Reading a nanobody interface with a Bacillus PemK domain protein, mutant by mutant

The target, a PemK domain protein from Bacillus: MSNHSKGDIWMYHDPDSGKRRPGIIVGYSGPNEFDVTIAKLSSQPPRTKFDLVLENWKEIELIKPSIVRTNKLYTINANRLIFKVGKIEGEQLKWITDSVVNYIIGESH

The starting nanobody (VHH): QVQLQESGGGLVQAGGSLRLSCAASERTISDYAVGWFRQGPGKEREFAAAITQFVGSTYYADSVKGRFTISRDNDKNTVYLQMNSLKPDDTAVYYCAANQPTRLRDLFRPGGYGYWGQGTQVTVSS

Predicted starting complex, target first:
Amino acid sequence: MSNHSKGDIWMYHDPDSGKRRPGIIVGYSGPNEFDVTIAKLSSQPPRTKFDLVLENWKEIELIKPSIVRTNKLYTINANRLIFKVGKIEGEQLKWITDSVVNYIIGESH
Amino acid sequence: QVQLQESGGGLVQAGGSLRLSCAASERTISDYAVGWFRQGPGKEREFAAAITQFVGSTYYADSVKGRFTISRDNDKNTVYLQMNSLKPDDTAVYYCAANQPTRLRDLFRPGGYGYWGQGTQVTVSS
Repeated sequence: MSNHSKGDIWMYHDPDSGKRRPGIIVGYSGPNEFDVTIAKLSSQPPRTKFDLVLENWKEIELIKPSIVRTNKLYTINANRLIFKVGKIEGEQLKWITDSVVNYIIGESH
Repeated sequence: QVQLQESGGGLVQAGGSLRLSCAASERTISDYAVGWFRQGPGKEREFAAAITQFVGSTYYADSVKGRFTISRDNDKNTVYLQMNSLKPDDTAVYYCAANQPTRLRDLFRPGGYGYWGQGTQVTVSS
């Protein structure tokens, strides 16, 4: 079983497309949980306020400039994680996770 | 388009406190990140504090950390900057600004904000 935590960027097997894709772990409930919640990464320009730019993509070993689509969330079994690409932490991680929460709790009231 | 109006500036002795207000109209302030910037005499506008949209995470420049507190009151559609332990170096025109940024660094830069108030003068005497 892989060692993973919030802010990790992993390649994972996307069950919807059948493709391998990068994503950032934004949620899991502890070491005894088999599921993680991933926000999708993309190399496209941001289109919405929920598309956040990864300013440090080179330092986290991504091949090209990337965004996090904080409104594109997938819950997958941790066994679908293939390999770790990098990790986001500190204020950048806080920025990303706040946007996920904003997506869930905002505007629908 | 959100409209912003600052208030609460004035003259205060060193060691004193002031609370600045940034009242928003036409739009709900919690939909925006709001930053406070300040411009001292002969200086460039610099970041002081920011609060993010909705969740309201806060960020501070090192020069004000521990002394300034940014907060938001959604019922009053207003963002506040509580300034404690004021120093003469805090003397500046304080501006509030709003945007919906997609880059974290845009919280900390005047160029990252599209809507600005007109500013309120804070003068700290020794």

The site has two parts. The nanobody's CDR2 lies along a helical stretch of the target, from Glu91 to Ile105. Its CDR3 meets the target's strand residues Asp51 and Val53 and the flanking Lys49 and Glu55, and both loops touch the target's Trp95. Numbering is sequential along each chain, with no antibody scheme applied.

Every structure and binding effect here is a computational prediction, with no experimental measurement behind it. All substitutions are in the nanobody. Each mutant is built on and compared with the reference, meaning the best design so far.

The first mutant is V55H. The nanobody's Val55, in CDR2, rests against the target's Asp98 and Val101, and its backbone hydrogen bonds to the target's Asn102. This mutant ranks worse. No reliable pose emerges, so the new contacts are unknown, but a larger, polar ring may fit poorly where valine meets the helix.

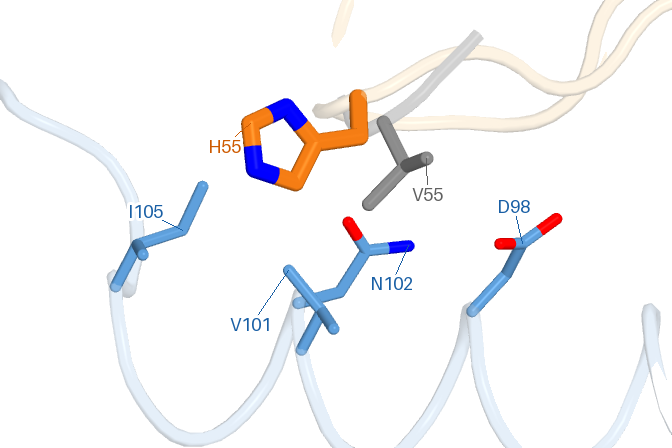
V55H beside target Asp98, Val101, Asn102 and Ile105, with the old side chain in gray, the new one in orange and target residues in blue. The close-ups each come from a single predicted structure, whose polar contacts are dashed; only those that persist from model to model count as bonds in the text.

Next, F54Y, S57Y and L104A come together. Phe54 lies on the target's Asn102, Ile105 and Gly106, and Ser57 hydrogen bonds to target Asp98. Leu104, in CDR3, leans on target Glu91 and Trp95 while its backbone bonds to target Glu55. Predicted binding is far weaker. The pose is too uncertain to interpret, and although trimming the leucine is a plausible cost, any of the three could contribute.

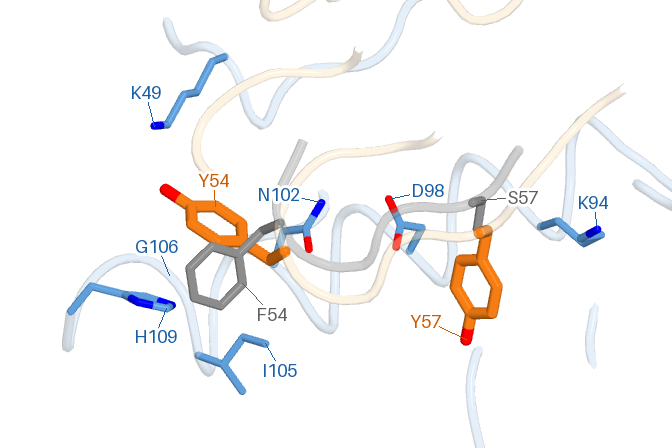
F54Y and S57Y, with target residues including Lys94, Asp98, Asn102 and Ile105.

Y59S removes a CDR2 ring that sits against the target's Glu91. Computed binding hardly moves. Serine makes no lasting contact, the backbone bonds from nanobody residues 104 and 105 to target Glu55 drop out, and the nanobody's Arg103 settles against that glutamate. The tyrosine seems dispensable, though it stays in the reference.

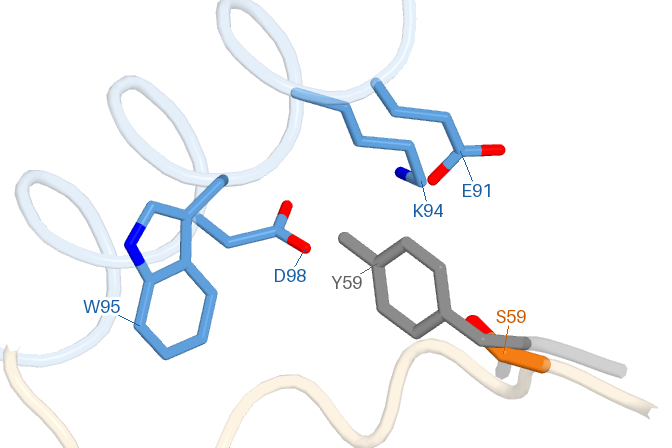
Y59S near target Glu91, Lys94, Trp95 and Asp98.

T102N changes a CDR3 threonine that touches the target's Asp51 and pairs, backbone to backbone, with target Val53. The mutant ranks better and becomes the reference. Asparagine keeps the pairing, reaches target Pro46, and hydrogen bonds to the backbone of target Thr48 and Asp51. Its amide extends farther than threonine's hydroxyl and can both donate and accept, which probably suits this exposed main chain and outweighs the loss of Leu104's backbone bond to target Glu55.

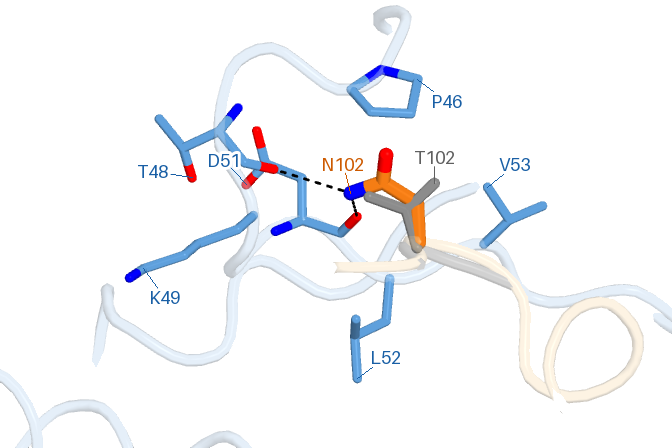
T102N among target Pro46, Thr48, Lys49, Asp51, Leu52 and Val53.

A33N tests a CDR1 alanine with no consistent target contact. The ranking is essentially unchanged. Asparagine only grazes the target's Trp95, while the nanobody's Thr52 loses its contact with that ring, so there is apparently no net gain. Ala33 stays.

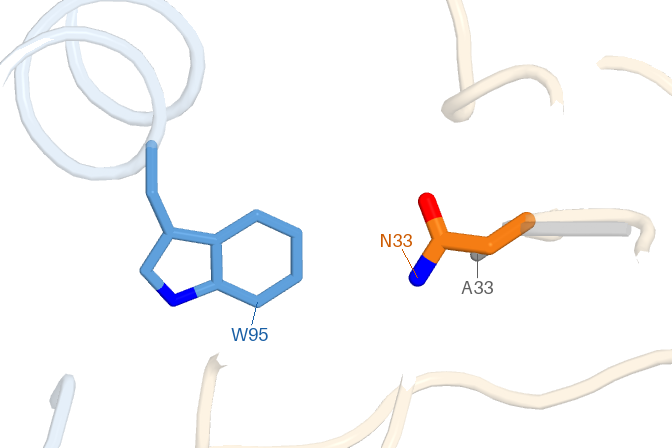
A33N and target Trp95.

L104G deletes the side chain lying against the target's Glu91 and Trp95. Computed binding goes down sharply. The nanobody shifts, and the glycine backbone pairs with target Val53. In CDR2, Thr52 leaves target Trp95, Gln53 loses its backbone bond to target Asn102, and Val55 leaves target Val101. Leucine likely holds the whole pose in register through its hydrophobic bulk, and glycine's flexibility may add to the damage.

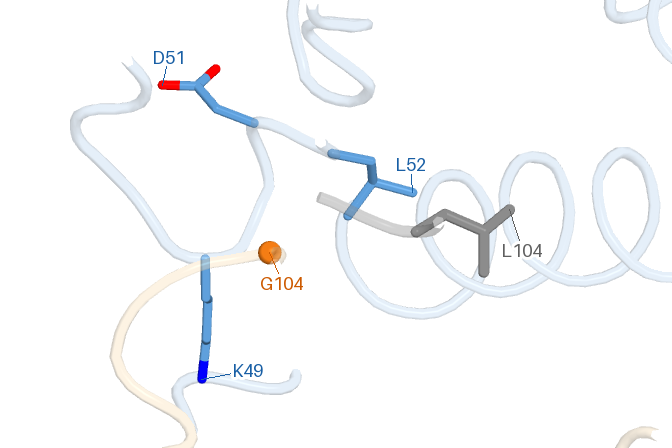
L104G with target Lys49, Asp51 and Leu52, the old nanobody laid onto the new pose.

The following mutant combines S57R, N102L and L107F. Ser57 bonds to target Asp98, the nanobody's Asn102 bonds to the backbone around target Thr48 and Asp51, and Leu107 touches target Trp95. Predicted binding is about level, and the reference stands.

Arginine forms a salt bridge with target Asp98 but sits close to the like charge of target Lys94. Leu102 keeps the pairing with target Val53 and touches target Pro46 and Lys49, yet cannot make the amide's bonds. Phe107 still meets target Trp95, although the nanobody's Thr52 and Pro101 no longer do. Gains and losses may be cancelling.

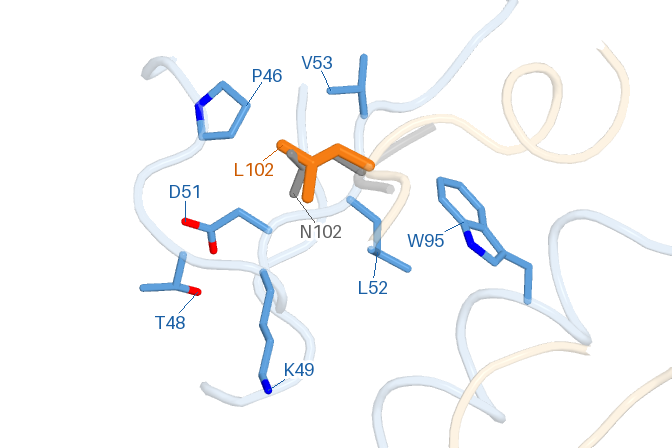
N102L with target residues including Pro46, Thr48, Lys49, Asp51 and Val53.

Then come F54W, R105S and F108Y. In the current reference, Phe54 contacts target Ile105, Gly106 and His109. Arg105 engages target Glu55 through a salt bridge and a backbone bond, and Phe108 just brushes target Glu91. Computed binding goes up, and all three are carried forward.

Trp54 spreads across the target's Asn102, Gly106 and Glu107, at the end of the helix. Ser105 keeps the backbone bond to target Glu55 and replaces the salt bridge with a hydrogen bond, while Tyr108 hydrogen bonds to target Glu91. The broader ring and the two hydroxyls could each help, but this mutant cannot separate them.

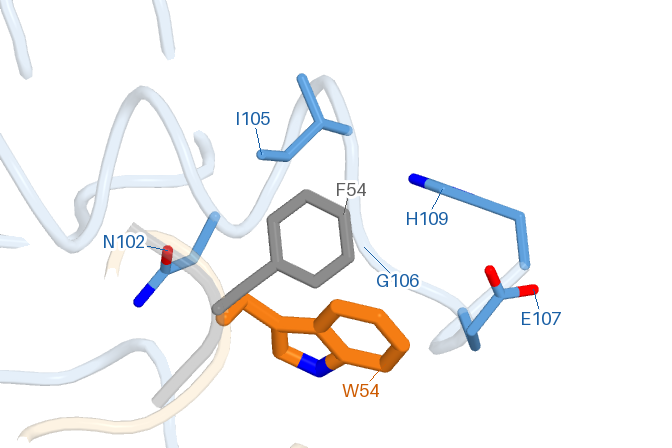
F54W beside target Asn102, Ile105, Gly106, Glu107 and His109.

V55T, R103I and S105T put in three beta-branched residues. Val55 sits on target Asp98 and Val101, Arg103 lies along target Val53 and Glu55, and Ser105 bonds to that same glutamate. The result ranks far worse, without a trustworthy pose. Threonine resembles valine in shape but brings a hydroxyl to a partly greasy spot, and branching could strain CDR3. Both explanations are guesses.

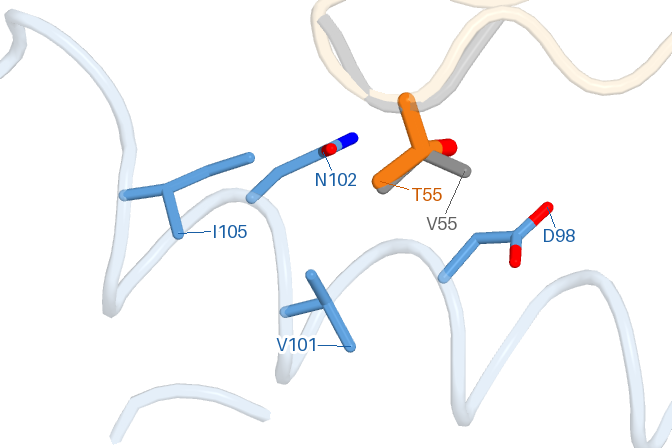
V55T with target Asp98, Val101, Asn102 and Ile105, the mutant laid onto the earlier design's pose.

Y108E replaces the tyrosine that hydrogen bonds to the target's Glu91. There is no appreciable change in computed binding. The new glutamate finds no stable partner, and Leu104 regains its backbone bond to target Glu55. Tyr108 is kept, but its hydrogen bond looks optional, which suggests the preceding gain owes more to positions 54 or 105.

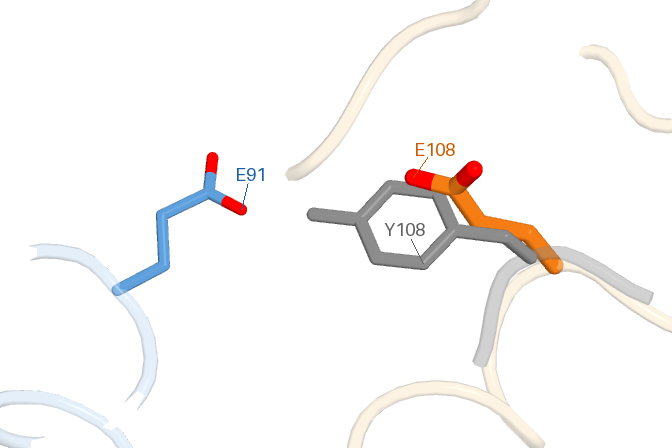
Y108E and target Glu91.

S57Y now appears alone, replacing the serine that bonds to the target's Asp98. Predicted binding is weaker. The ring lies against target Lys94 and Asp98 without making that bond. Nearby, the nanobody's Thr58 and Tyr59 pick up target Lys94, and Val55 moves off target Asp98 and gains contact with target Ile105. The added contact evidently fails to pay for a lost hydrogen bond and a disturbed CDR2.

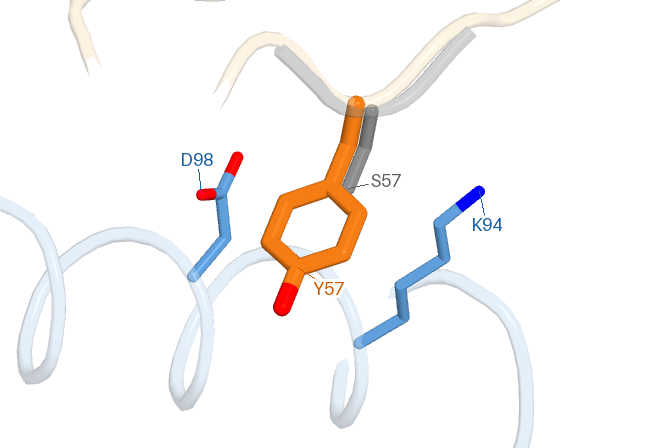
S57Y against target Lys94 and Asp98.

S57D, S105P and Y108R replace three hydroxyl residues, which bond to the target's Asp98, Glu55 and Glu91 respectively. Computed binding goes down. Asp57 forms a salt bridge with target Lys94, Pro105 lies on target Trp95, and Arg108 holds nothing consistently. The pose moves, creating salt bridges from nanobody Asp31 to target Lys49 and from Arg103 to target Glu55, while Thr52, Gln53 and Trp54 each lose a contact.

Proline has no backbone NH to offer target Glu55, and aspartate is a poor partner for target Asp98. Either could be responsible, and the new salt bridges do not make up the difference.

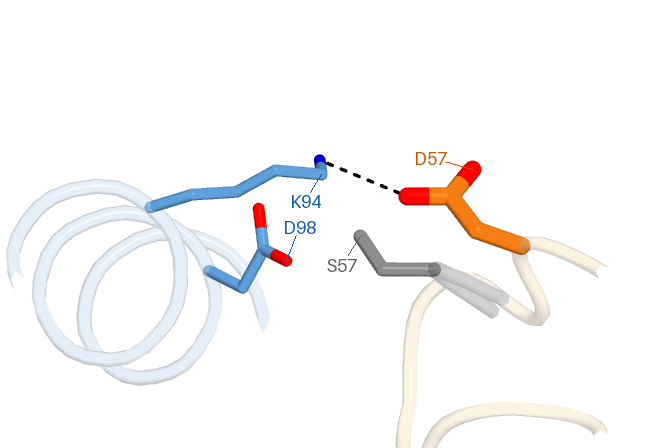
S57D with target Lys94 and Asp98.

L104M alters the leucine nestled against the target's Glu91, Gln92 and Trp95. It ranks about the same, so leucine stays. Methionine still covers target Glu91 and Trp95 and makes the backbone bond to target Glu55, though Tyr108 lets go of Glu91. Taken with the glycine result, this suggests the position needs a sizeable hydrophobic side chain, with some freedom in shape.

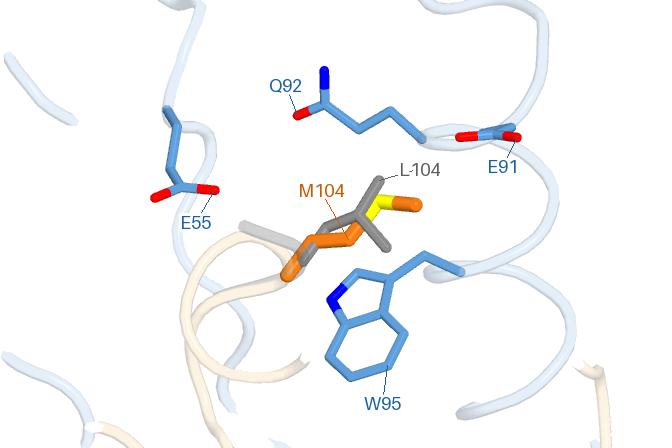
L104M among target Glu55, Glu91, Gln92 and Trp95.

T58E changes a CDR2 threonine with no regular target contact. Predicted binding holds steady, and the substitution is not adopted. Glutamate finds no partner either, and Leu104 merely slips off target Gln92. A side chain away from the target probably has little to contribute.

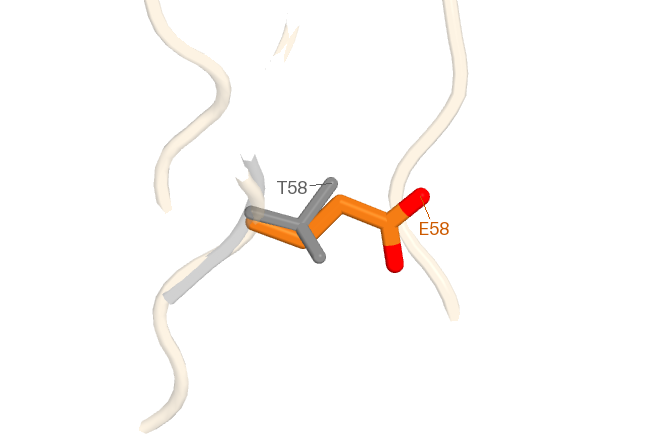
T58E, with no target residue near enough to be drawn.

Y108K offers a positive charge in place of the tyrosine bonded to the target's Glu91. The mutant ranks level with the reference and is set aside. Lysine does form the salt bridge, while Leu104 loses target Gln92 and Leu107 loses target Trp95. Since glutamate and lysine fare alike here, charge at this position seems to matter little.

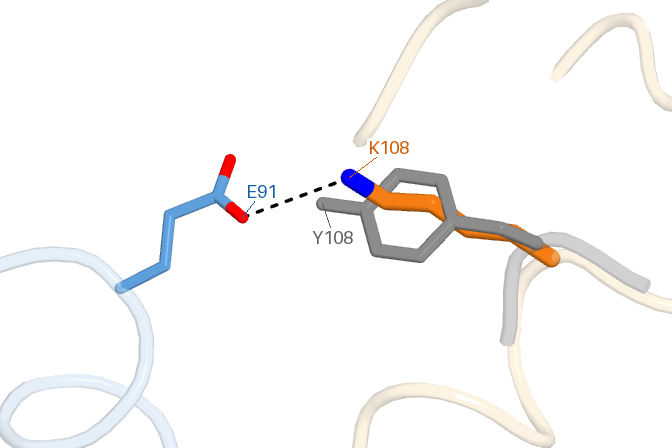
Y108K and target Glu91.

S57T adds a methyl group to the serine that bonds to the target's Asp98. Predicted binding is stronger, making this the new reference. Threonine keeps the hydrogen bond, and Leu104 regains its backbone bond to target Glu55 while leaving target Gln92. Those shifts also occur in mutants with unchanged rank, so the contacts do not really explain the gain. Branching may hold the hydroxyl or the loop in a better orientation.

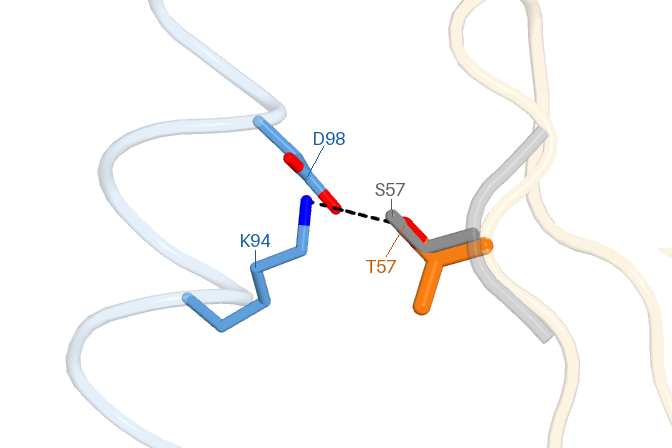
S57T beside target Lys94 and Asp98.

Another mutant carries T57S, R103N and S105R. Thr57 bonds to target Asp98, Arg103 lies on target Val53 and Glu55, and Ser105 hydrogen bonds to that glutamate. Computed binding goes down a long way. Ser57 and Asn103 keep the same partners, but Arg105 only rests against target Glu55, with no hydrogen bond or salt bridge. Trp54, Gln100 and the nanobody's Asn102 lose target Ile105, Lys49 and Pro46 respectively.

Reverting position 57 presumably costs something. Arginine at 105 does form a salt bridge in earlier designs, so its failure here may depend on the change at 103.

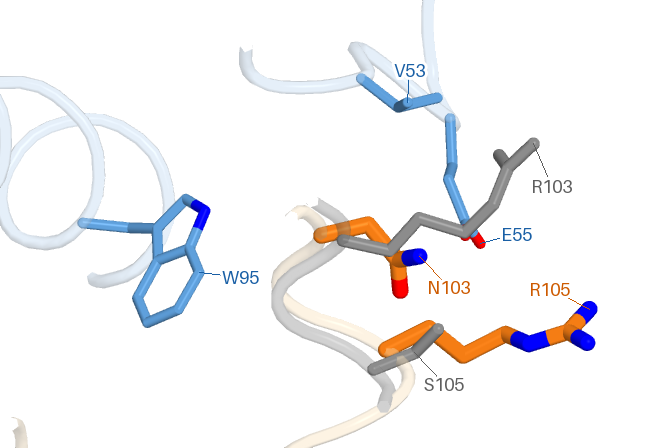
R103N and S105R with target Val53, Glu55 and Trp95.

V55K, L104A and L107V change three hydrophobic residues. Val55 contacts target Asp98 and Val101, Leu104 contacts target Glu91 and Trp95, and Leu107 also meets that tryptophan. This mutant ranks far worse, and its pose cannot be assigned with confidence. Shrinking both leucines likely uncovers the target's Trp95, and lysine may fit poorly beside target Val101, but their shares are unknown.

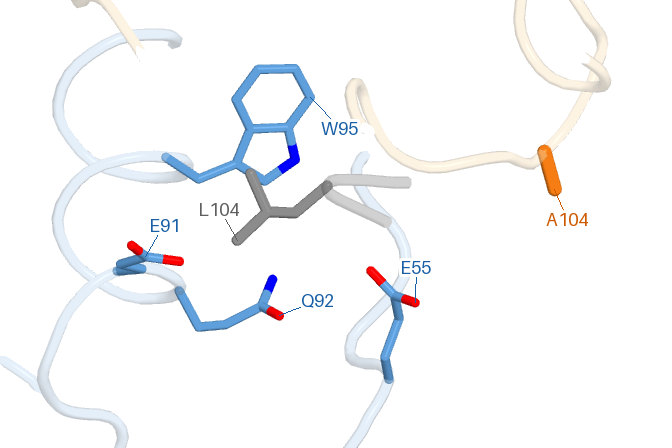
L104A with target Glu55, Glu91, Gln92 and Trp95, the mutant laid onto the earlier design's pose.

The best design overall is the reference established by S57T. It carries F54W, S57T, T102N, R105S and F108Y, ranks far better than the starting nanobody, and has a confidently predicted interface.

Its sequence: QVQLQESGGGLVQAGGSLRLSCAASERTISDYAVGWFRQGPGKEREFAAAITQWVGTTYYADSVKGRFTISRDNDKNTVYLQMNSLKPDDTAVYYCAANQPNRLSDLYRPGGYGYWGQGTQVTVSS

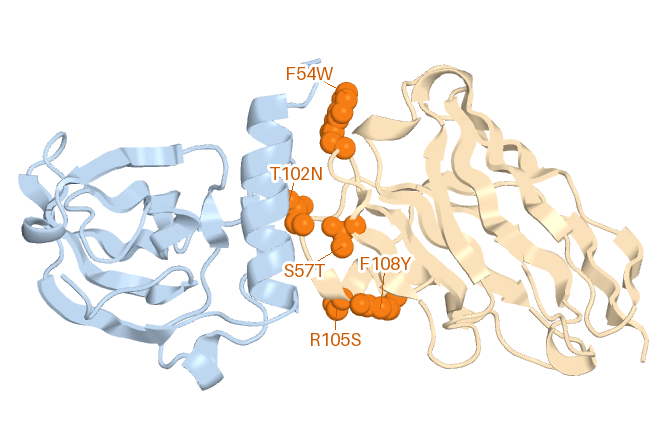
The final complex, with the target in pale blue, the nanobody in pale orange and side chains that differ from the start as orange spheres.

For this target, the predictions favor hydrophobic cover around Trp95, supplied by the nanobody's Thr52, Pro101, Leu104 and Leu107. The evidence is clearest at 104, where leucine or methionine serves and every mutant with a tiny residue ranks far worse. Along the target helix they favor valine at nanobody position 55, a small hydroxyl at 57 for target Asp98, preferably threonine, and an aromatic at 54. Tryptophan there has support only as part of a combination.

On the strand side, they favor asparagine at nanobody position 102, bonding to the target's backbone while preserving the pairing with target Val53. Ser105 facing target Glu55 is compatible with the best ranks, and Arg103 is worth keeping, though neither is tested alone. Nanobody positions 33, 58, 59 and 108 tolerate the single substitutions tried.

The predictions argue against hollowing out position 104, putting histidine at 55 or tyrosine at 57, and relying on extra salt bridges, since no mutant that adds one ranks better.